Researcher: The target is a WD40 repeat domain-containing protein from Planotetraspora silvatica.

Target sequence: MARATLTGHIDGVAAVVFRPDGTVLATVCRDRTARLWDVRSPYTPRPLGILEGHTDWIRGVAFSPDGIALATTSGDKAVRLWDVRSPNRPQQLAALKGHSAWVWGVAFSPDGTTLATAGGDNIVRLWRAAEGG

Starting antibody Fv, numbered sequentially along each chain: VH: QVQLVQSGAEVKKPGSSVKVSCKASGGTLDMYAVSWVRQAPGQGLEWMGGIIIVADEINYAQKFQGRVTITADESTSTAYMELSSLRSEDTAVYYCARKPILPSAYTGTVWGQGTTVTVSS VL: QSVLTQPPSVSEAPRQRVTISCSGSSSNIGGYDVNWYQQLPGKAPKLLIYYDDERISGVSDRFSGSKSGTSASLAISGLQSEDEADYYCAAKDSSLNAYVFGGGTQLTVL

Here is the predicted structure of the unmutated complex.
């Protein structure tokens, strides 16, 4: 059975998502990092960039529909947005503030104009990233 | 269309302060990086600093550190730039500009009309 | 003086092609995306090119951006009188921890 293992995280991996084109995987971890992986080959996946900045466990992760941005959520109460157009050199775009407890869930609207985040503060926040069209 | 509407022209004395407002009409500022850029007569563009409201993140160019204060009021979709200890070389047009945090939305990048500040005795 | 160097002016005849250069370093163009802005006389700047070579919606395909190493270029083909403007490159700079504009290039259509 031709199966690869993606190693590098040093604690429990909380979530994984594919970039919409299927060639990049994002993983988020209790080690407070997110990682990007080239998964074009099922036998020889390759590490790409590491996303550092969260100060507590990362719980949630989502790609934007166009695959250019990634959102991560964490026990540090922040929602971080990352430019991942070049996944071997990811860059932080912003750390969104507003949840008063762990942020667990995150999703982009299908048109990419809205980000939804769900927190342990019993709040779902909608962040409008663009005027709709 | 979204427009950034800035406050009107100002004439100031050396040593005083000026506060320029920048209001988003037909849109918001909260998911945007809002920058302040000035242009002295016959000169190029000079970035002064910026704010990302939803991130509580404010950055200033080193040249203006200590003289510039950038703030925003999310409820009125208005950003402000205050420049203190004015000198004659601060005479310029001051622009605000918003740039979406998410690159896929960069068509939402808009500049204000500019505010002329003249510093003279 | 900007850390991003542009020629002060360029000129060319109508319908011809012009290239505006922007020279930087590893702390800016070498590590970060280049944007290009157009400032028409008496107007606020507007964004033309982002991500080194991506045109903003509605910008003519006569405008193209490129980057090689620590240098970037804006090319304008099929020059028209309405292209007369000042053009600025811009990028983040990690050494200055700031956004930086180039000195600007005044384009004249002869």
């Amino acid at each position: 059975m031709a199966r690869a293992t993606l190693t590098g995280h040093i604690d429990g991996v909380a979530a994984v998502v594919f970039r919409p084109d299927g060639t990049v995987l994002a993983t988020v971890c209790r080690d407070r990092t997110a990682r990007l992986w080239d998964v074009r080959s099922p036998y020889t996946p390759r590490p790409l960039g590491i996303l550092e900045g969260h100060t507590d466990w990362i719980r949630g992760v989502a790609f934007s529909p166009d695959g250019i941005a990634l959102a991560t959520t964490s026990g540090d109460k922040a929602v971080r947005l990352w430019d991942v157009r070049s996944p071997n050199r990811p860059q932080q775009l912003a750390a969104l503030k507003g949840h008063s407890a762990w942020v667990w869930g995150v999703a982009f609207s299908p048109d990419g104009t809205t980000l939804a985040t769900a927190g342990g503060d019993n709040i779902v926040r909608l962040w409008r990233a663009a005027e709709g069209g | 269309q979204v427009q950034l509407v800035q406050s009107g022209a100002e004439v100031k004395k050396p040593g005083s302060s000026v506060k320029v407002s920048c209001k988003a009409s037909g849109g918001t500022l909260d998911m945007y990086a809002v920058s302040w850029v000035r242009q002295a007569p016959g000169q190029g563009l000079e970035w002064m600093g910026g704010i990302i409201i939803v991130a509580d993140e404010i950055n200033y160019a080193q040249k203006f550190q200590g003289r510039v204060t950038i703030t925003a009021d999310e409820s009125t979709s208005t950003a402000y730039m205050e420049l203190s200890s004015l000198r004659s070389e601060d005479t310029a047009v001051y622009y605000c500009a918003r740039k979406p945090i998410l690159p896929s939305a960069y068509t939402g990048t808009v500049w204000g009309q500019g505010t002329t500040v003249t510093v003279s005795s | 003086q900007s850390v991003l160097t542009q020629p002060p002016s360029v000129s060319e005849a109508p319908r011809q092609r012009v290239t505006i250069s922007c020279s930087g370093s590893s702390s800016n163009i070498g590590g970060y995306d280049v944007n290009w802005y157009q400032q028409l006389p008496g107007k606020a700047p507007k964004l033309l090119i982002y991500y080194d070579d991506e045109r903003i919606s509605g910008v003519s395909d006569r405008f193209s951006g490129s980057k090689s190493g620590t240098s970037a270029s804006l090319a304008i083909s099929g020059l028209q009188s309405e292209d007369e403007a000042d053009y600025y490159c811009a990028a983040k700079d990690s050494s200055l921890n700031a956004y930086v504009f180039g000195g600007g290039t005044q384009l004249t259509v002869l």

Modeller: All structures and binding changes here are predicted by computation, not observed in experiments.

Researcher: Does heavy D30E+Y32H+A105F make the association less stable?

Modeller: No, it is predicted to become more stable, and this variant becomes the reference. In CDR-H3, the small A105 only grazes target A129 and A130, whereas F105 lies against both and extends to G112 and T113. Such small loop residues plausibly leave room for a broad hydrophobic side chain. In CDR-H1, the longer E30 reaches a salt bridge with target R125, while H32 gives up the tyrosine's hydrogen bond to target E131. This round alone cannot apportion the gain.

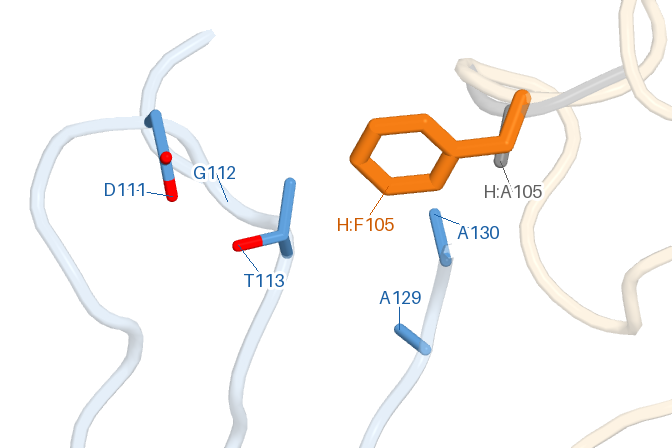
Heavy A105F beside target D111, G112, T113, A129 and A130, with the old side chain gray, the new one orange and target residues blue. The close-ups each come from a single predicted structure, whose polar contacts are dashed; a bond that most other predictions lack is treated as absent in the text.

Researcher: Would a variant with heavy I52L+V54I and light Y51I lose its grip?

Modeller: No, the predicted grip is about the same, so the reference stays. In CDR-H2, position 52 trades a glancing contact with target L93 for one with A94. Heavy I54 loses target L96 but keeps W127 and the backbone hydrogen bond to K97, which needs no particular side chain. In CDR-L2, I51 still rests on target R85 but cannot hydrogen-bond to D83, so that bond appears dispensable in this combination.

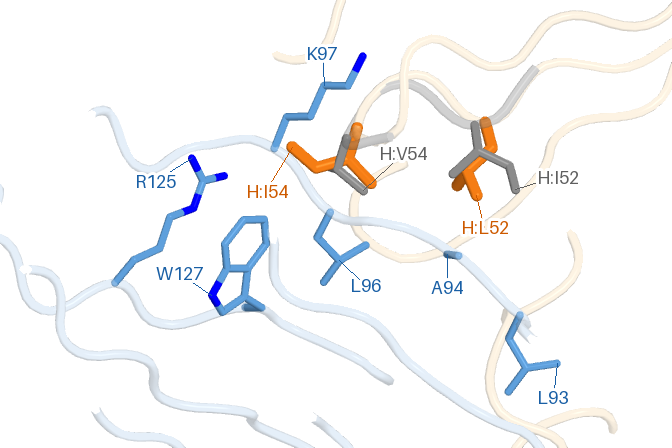
Heavy V54I and I52L near target L93, A94, L96, K97 and W127.

Researcher: Would ordering heavy I101G+F105R with light G31T give me a better binder?

Modeller: No, a far worse one by prediction. The variant cannot be placed reliably on the target, so its contacts are unknown. In the reference, heavy I101 covers target strand residues L93 and A94, and heavy F105 covers the loop patch. Glycine removes one hydrophobic side chain and arginine puts a charge in place of the other, either of which could be costly. Light G31, in CDR-L1, has no stable contact to lose.

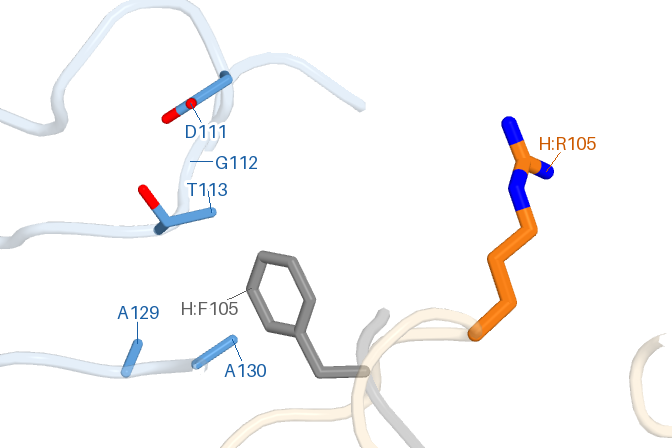
Heavy F105R laid onto the earlier design's pose, near target G112, T113, A129 and A130.

Researcher: Is my colleague right that heavy L102W+P103K+S104R binds more poorly than the reference?

Modeller: Yes, predicted binding is far poorer, and there is no dependable pose. In the reference, this stretch of CDR-H3 sets L102 against target L81 and A129, P103 against target L93, and S104 in a hydrogen bond with target D66. A bulky ring and long cationic side chains probably fit this largely nonpolar surface badly, and losing proline may loosen the loop.

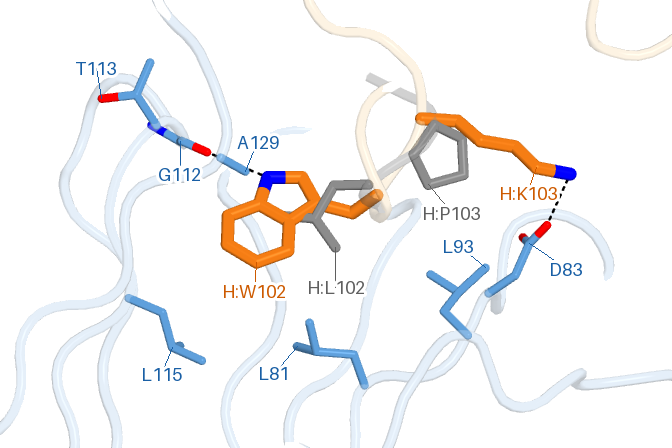
Heavy L102W and P103K near target L81, D83, L93, L115 and A129.

Researcher: Does heavy L102F weaken binding?

Modeller: Yes, it is predicted to, so it is dropped. The ring keeps leucine's contacts with target L81 and A129 and adds F108 and L115. Elsewhere some contacts form, but heavy E30 loses its salt bridge to target R125, heavy M31 leaves target A129, and heavy I101 shifts from target A94 to L81. I infer that the ring fits only by displacing its neighbours, so touching more of the target need not help.

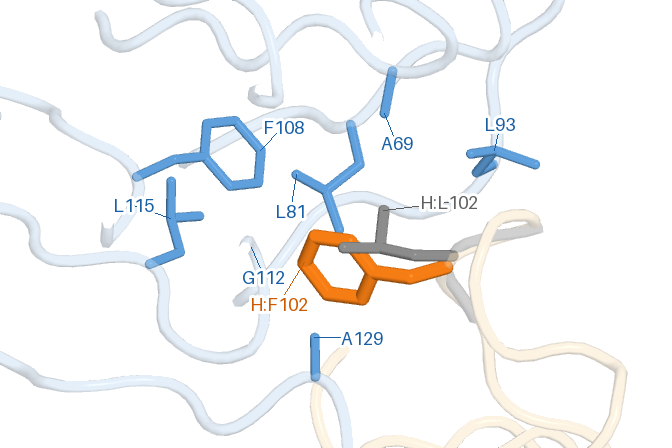
Heavy L102F among target L81, F108, L115 and A129.

Researcher: Does heavy E30D+H32Y+F105L destabilize the association?

Modeller: No, computed stability is about the same, and the reference is unchanged. Positions 30 and 32 revert to their starting residues, losing the salt bridge to target R125 and regaining the hydrogen bond to E131. Heavy L105 still covers target T113, A129 and A130, though not G112. This variant differs from the start only at 105, which suggests that a larger hydrophobic residue there accounts for much of the first round's gain and need not be aromatic.

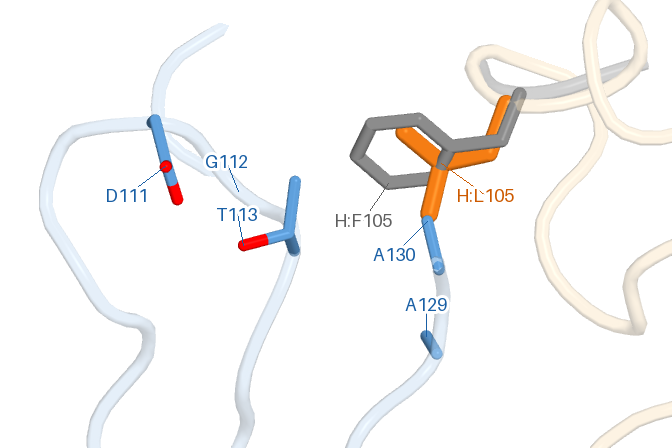
Heavy F105L beside target G112, T113, A129 and A130.

Researcher: If heavy G108R were made, would its grip loosen?

Modeller: No, it is predicted to tighten, and this is the new reference. The CDR-H3 glycine makes no lasting contact, while arginine reaches target A130 and hydrogen-bonds to the backbone of E131. A long hydrogen-bond donor seems to suit this exposed, acidic end of the target. Heavy V54 slips off target L96, but the single change is still a net gain.

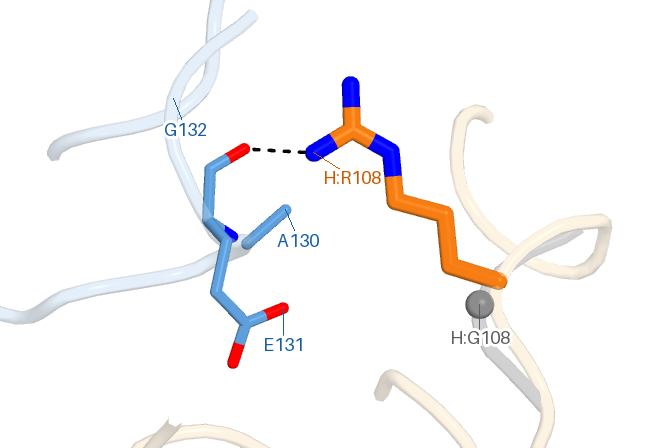
Heavy G108R near target A130, E131 and G132.

Researcher: Would I get a better binder by ordering heavy E30L+A55E with light Y51Q?

Modeller: No, the prediction is a worse binder. Heavy E30 lies against target W127 and R128 in the reference, but leucine only brushes R128. Light Q51 swaps the tyrosine's hydrogen bond to target D83 for one to R85. Heavy E55, in CDR-H2, goes well beyond alanine's faint contacts, meeting target A94 and A95 and making hydrogen bonds involving backbone at A95 and K97. The losses may outweigh this, or placing a charge against that strand may itself cost something.

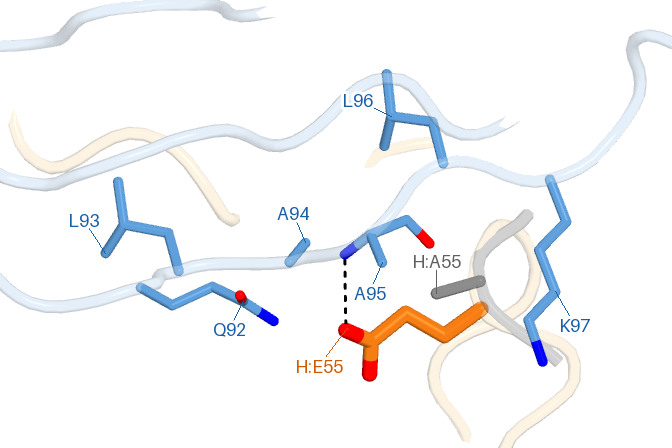
Heavy A55E beside target A94, A95, L96 and K97.

Researcher: My colleague thinks heavy I58T binds more poorly than the reference. Is that true?

Modeller: No, predicted binding is comparable, and the change is not kept. Neither residue at this CDR-H2 position holds a contact with the target, which probably explains why a smaller, polar side chain is tolerated.

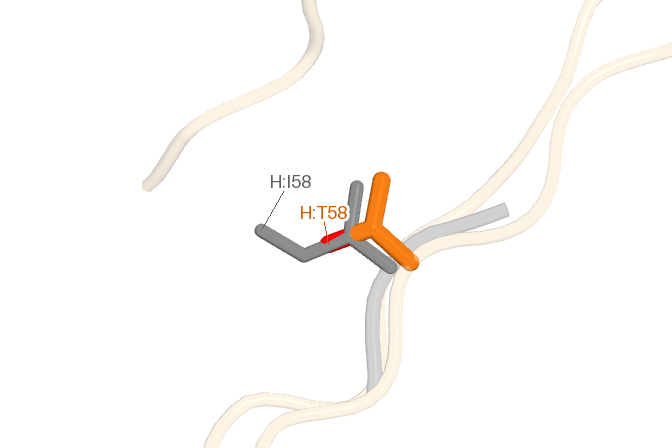
Heavy I58T, with no target residue close enough to be drawn.

Researcher: Does light A98S weaken binding?

Modeller: No, modelled binding looks unaffected, so the reference stands. This CDR-L3 position is off the interface with either residue. A salt bridge appears between heavy E74 and target R125, and heavy L102 meets target F108, but neither brings a discernible benefit.

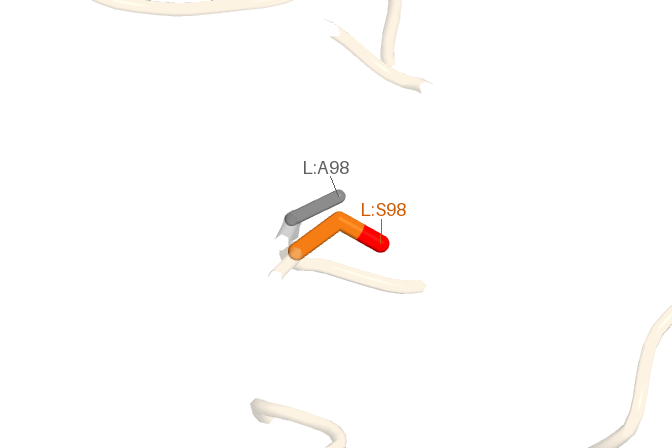
Light A98S, with no target residue near enough to show.

Researcher: Does heavy T28I+L102T+F105Y make the complex less stable?

Modeller: Yes, far less stable in the prediction. In CDR-H1, I28 retains threonine's contacts with target R128 and E131. Heavy Y105 keeps the ring's packing and adds hydrogen bonds to the target backbone at D111, G112 and T113. But the shorter, polar heavy T102 only skims target A69, L81 and A129, and light E54 loses its salt bridge to target R85. Underfilling the hydrophobic site at 102 is my main suspect, although the tyrosine is not cleared.

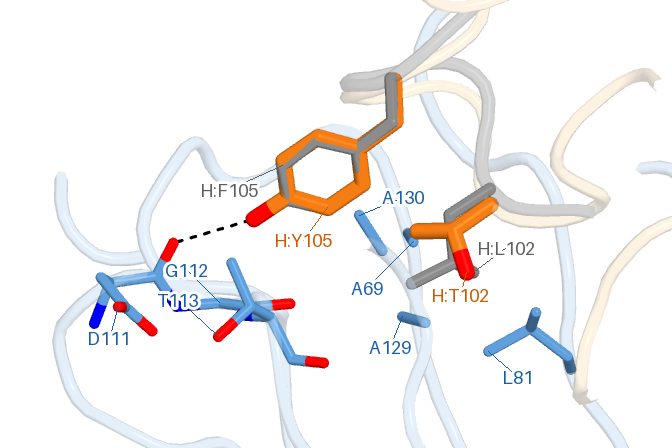
Heavy F105Y and L102T near target A69, L81, D111, G112, T113, A129 and A130.

Researcher: Would heavy V54I+S104G+F105I lose grip on the target?

Modeller: Yes, the predicted grip loosens greatly. Heavy I54 keeps valine's contacts and adds target L96. Heavy G104, however, loses the serine's hydrogen bond to target D66, and heavy I105 holds only A130 of the loop patch. Heavy I101 also moves from target L93 and A94 to L81, and light Y51 loses its bond to target D83. With V54I tolerated in an earlier combination, the CDR-H3 changes are likelier causes: glycine adds flexibility, and isoleucine's branching may fit less well than leucine's.

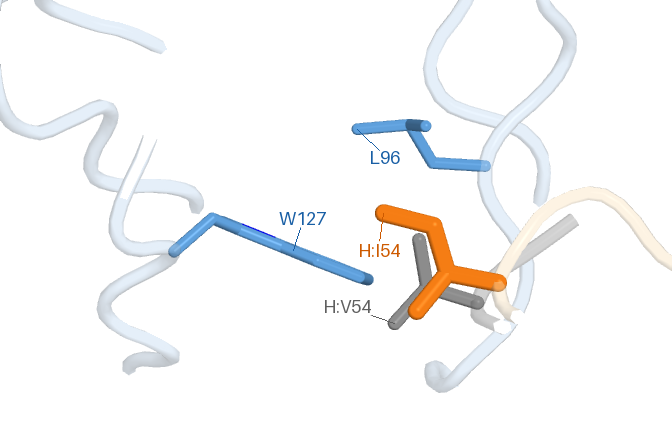
Heavy V54I beside target L96 and W127.

Researcher: Would heavy E30S+V54F+F105E be a better binder to order?

Modeller: No, it is expected to be much worse. Heavy F54 preserves the contacts with target K97 and W127, but the short heavy S30 leaves W127 and hardly reaches R128. Heavy E105 abandons target G112, T113 and A130, merely grazing A129. A carboxylate probably suits this weakly polar patch near target D111 poorly, though the other changes may contribute.

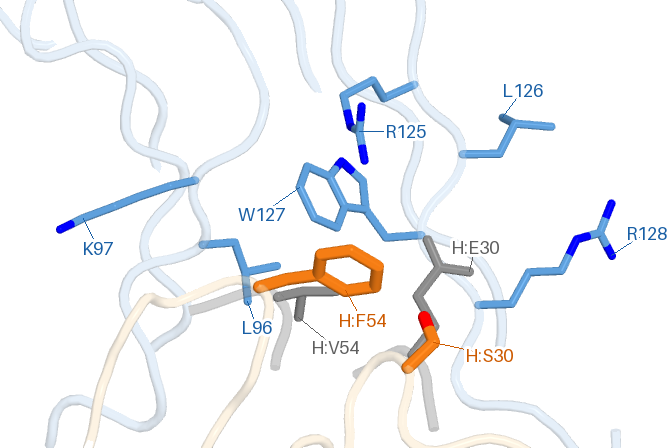
Heavy V54F and E30S near target K97, R125, W127 and R128.

Researcher: Is it true, as my colleague thinks, that heavy T28L binds more poorly?

Modeller: No, the two are predicted to bind comparably, and T28 stays. Both residues rest against target R128 and hydrogen-bond to E131 through their own backbone, so side-chain identity seems to matter little.

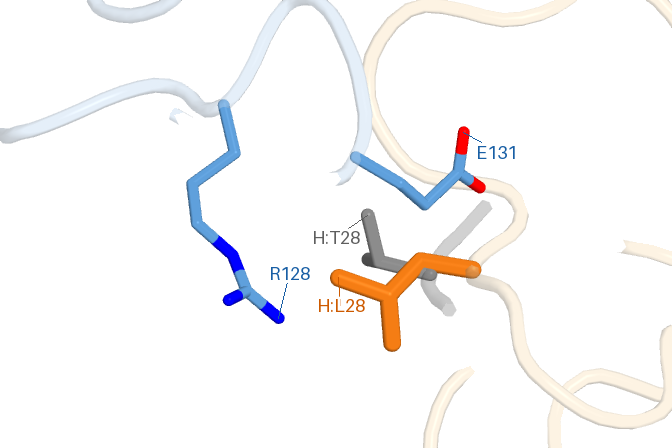
Heavy T28L beside target R128 and E131.

Researcher: Does heavy I53E+I58T+Y106W weaken binding?

Modeller: No, it strengthens predicted binding and becomes the reference. Positions 53 and 58 in CDR-H2 have no persistent target contact before or after, and I58T alone is neutral. In CDR-H3, Y106 just touches target L93, and tryptophan adds only a faint contact with D83, while heavy R108 stops packing against target A130. The contacts do not explain the gain, and the effects of I53E and Y106W cannot be separated.

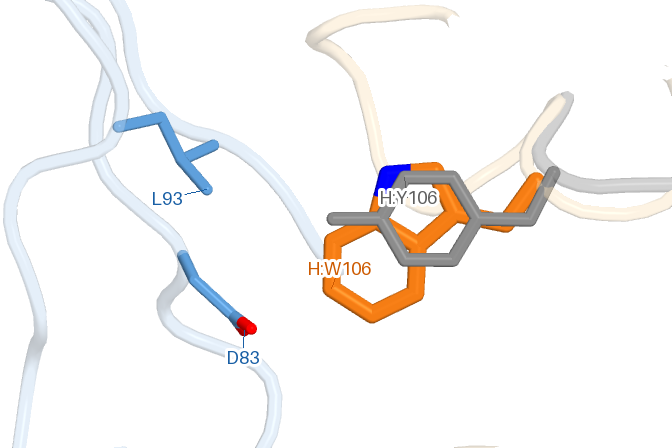
Heavy Y106W near target D83 and L93.

Researcher: Does heavy L102I make the association less stable?

Modeller: No, predicted stability is about the same, so leucine stays. Isoleucine keeps target L81 and exchanges A129 for A69 and F108. The site appears to accept either shape of a medium-sized aliphatic side chain.

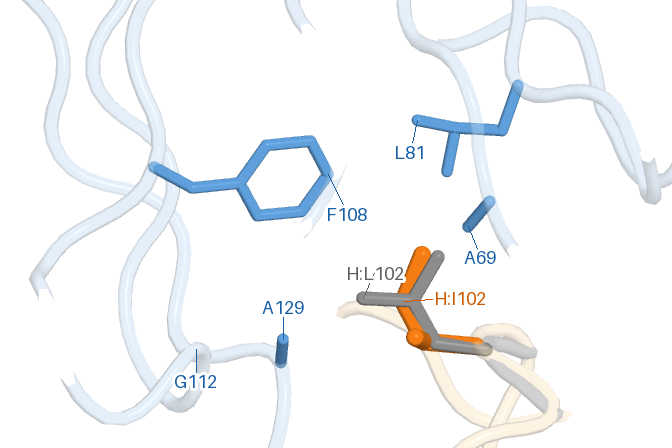
Heavy L102I among target A69, L81, F108 and A129.

Researcher: Which design is best overall, and what does this target want?

Modeller: The best carries heavy D30E+Y32H+I53E+I58T+A105F+Y106W+G108R, with the light chain unchanged. It is predicted to bind far better than the start, with a confidently modelled interface.

Final sequence: VH: QVQLVQSGAEVKKPGSSVKVSCKASGGTLEMHAVSWVRQAPGQGLEWMGGIIEVADETNYAQKFQGRVTITADESTSTAYMELSSLRSEDTAVYYCARKPILPSFWTRTVWGQGTTVTVSS VL: QSVLTQPPSVSEAPRQRVTISCSGSSSNIGGYDVNWYQQLPGKAPKLLIYYDDERISGVSDRFSGSKSGTSASLAISGLQSEDEADYYCAAKDSSLNAYVFGGGTQLTVL

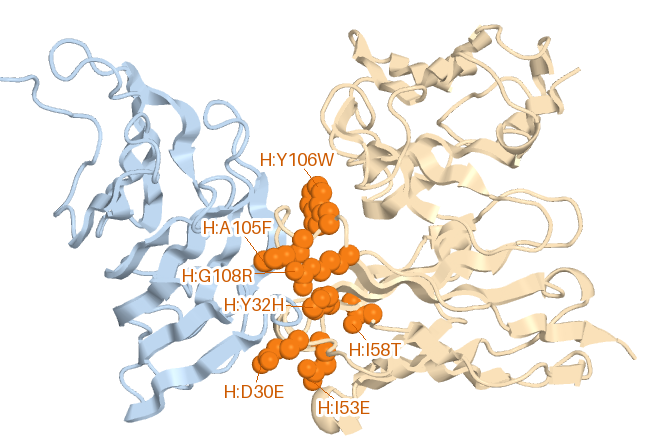
The final complex, with the target pale blue, the binder pale orange and side chains that differ from the start as orange spheres.

Modeller: The predictions favor a hydrophobic CDR-H3 centre with polar contacts around it. Heavy 102 does best with leucine or isoleucine against target L81, heavy 105 with phenylalanine or leucine over target T113 and A130, and heavy 108 with arginine reaching the backbone of target E131. Heavy I101 and P103 on target L93, and heavy S104 bonded to target D66, look worth preserving, although they are only changed in combinations.

Around them, heavy M31 covers target L81, L96, L115 and W127, and heavy V54 pairs with the backbone of target K97. Salt bridges join heavy E30 to target R125, heavy R98 to target E131, and light E54 to target R85, while light Y51 meets target D83 and R85. Heavy 28, heavy 58 and light 98 tolerate the single changes tried.

The predictions disfavor an aromatic ring at heavy 102 and, less certainly, threonine there, charges at heavy 103 to 105, and glycine at heavy 101 or 104. Extra contacts seem to help little when they come at the expense of this centre's fit.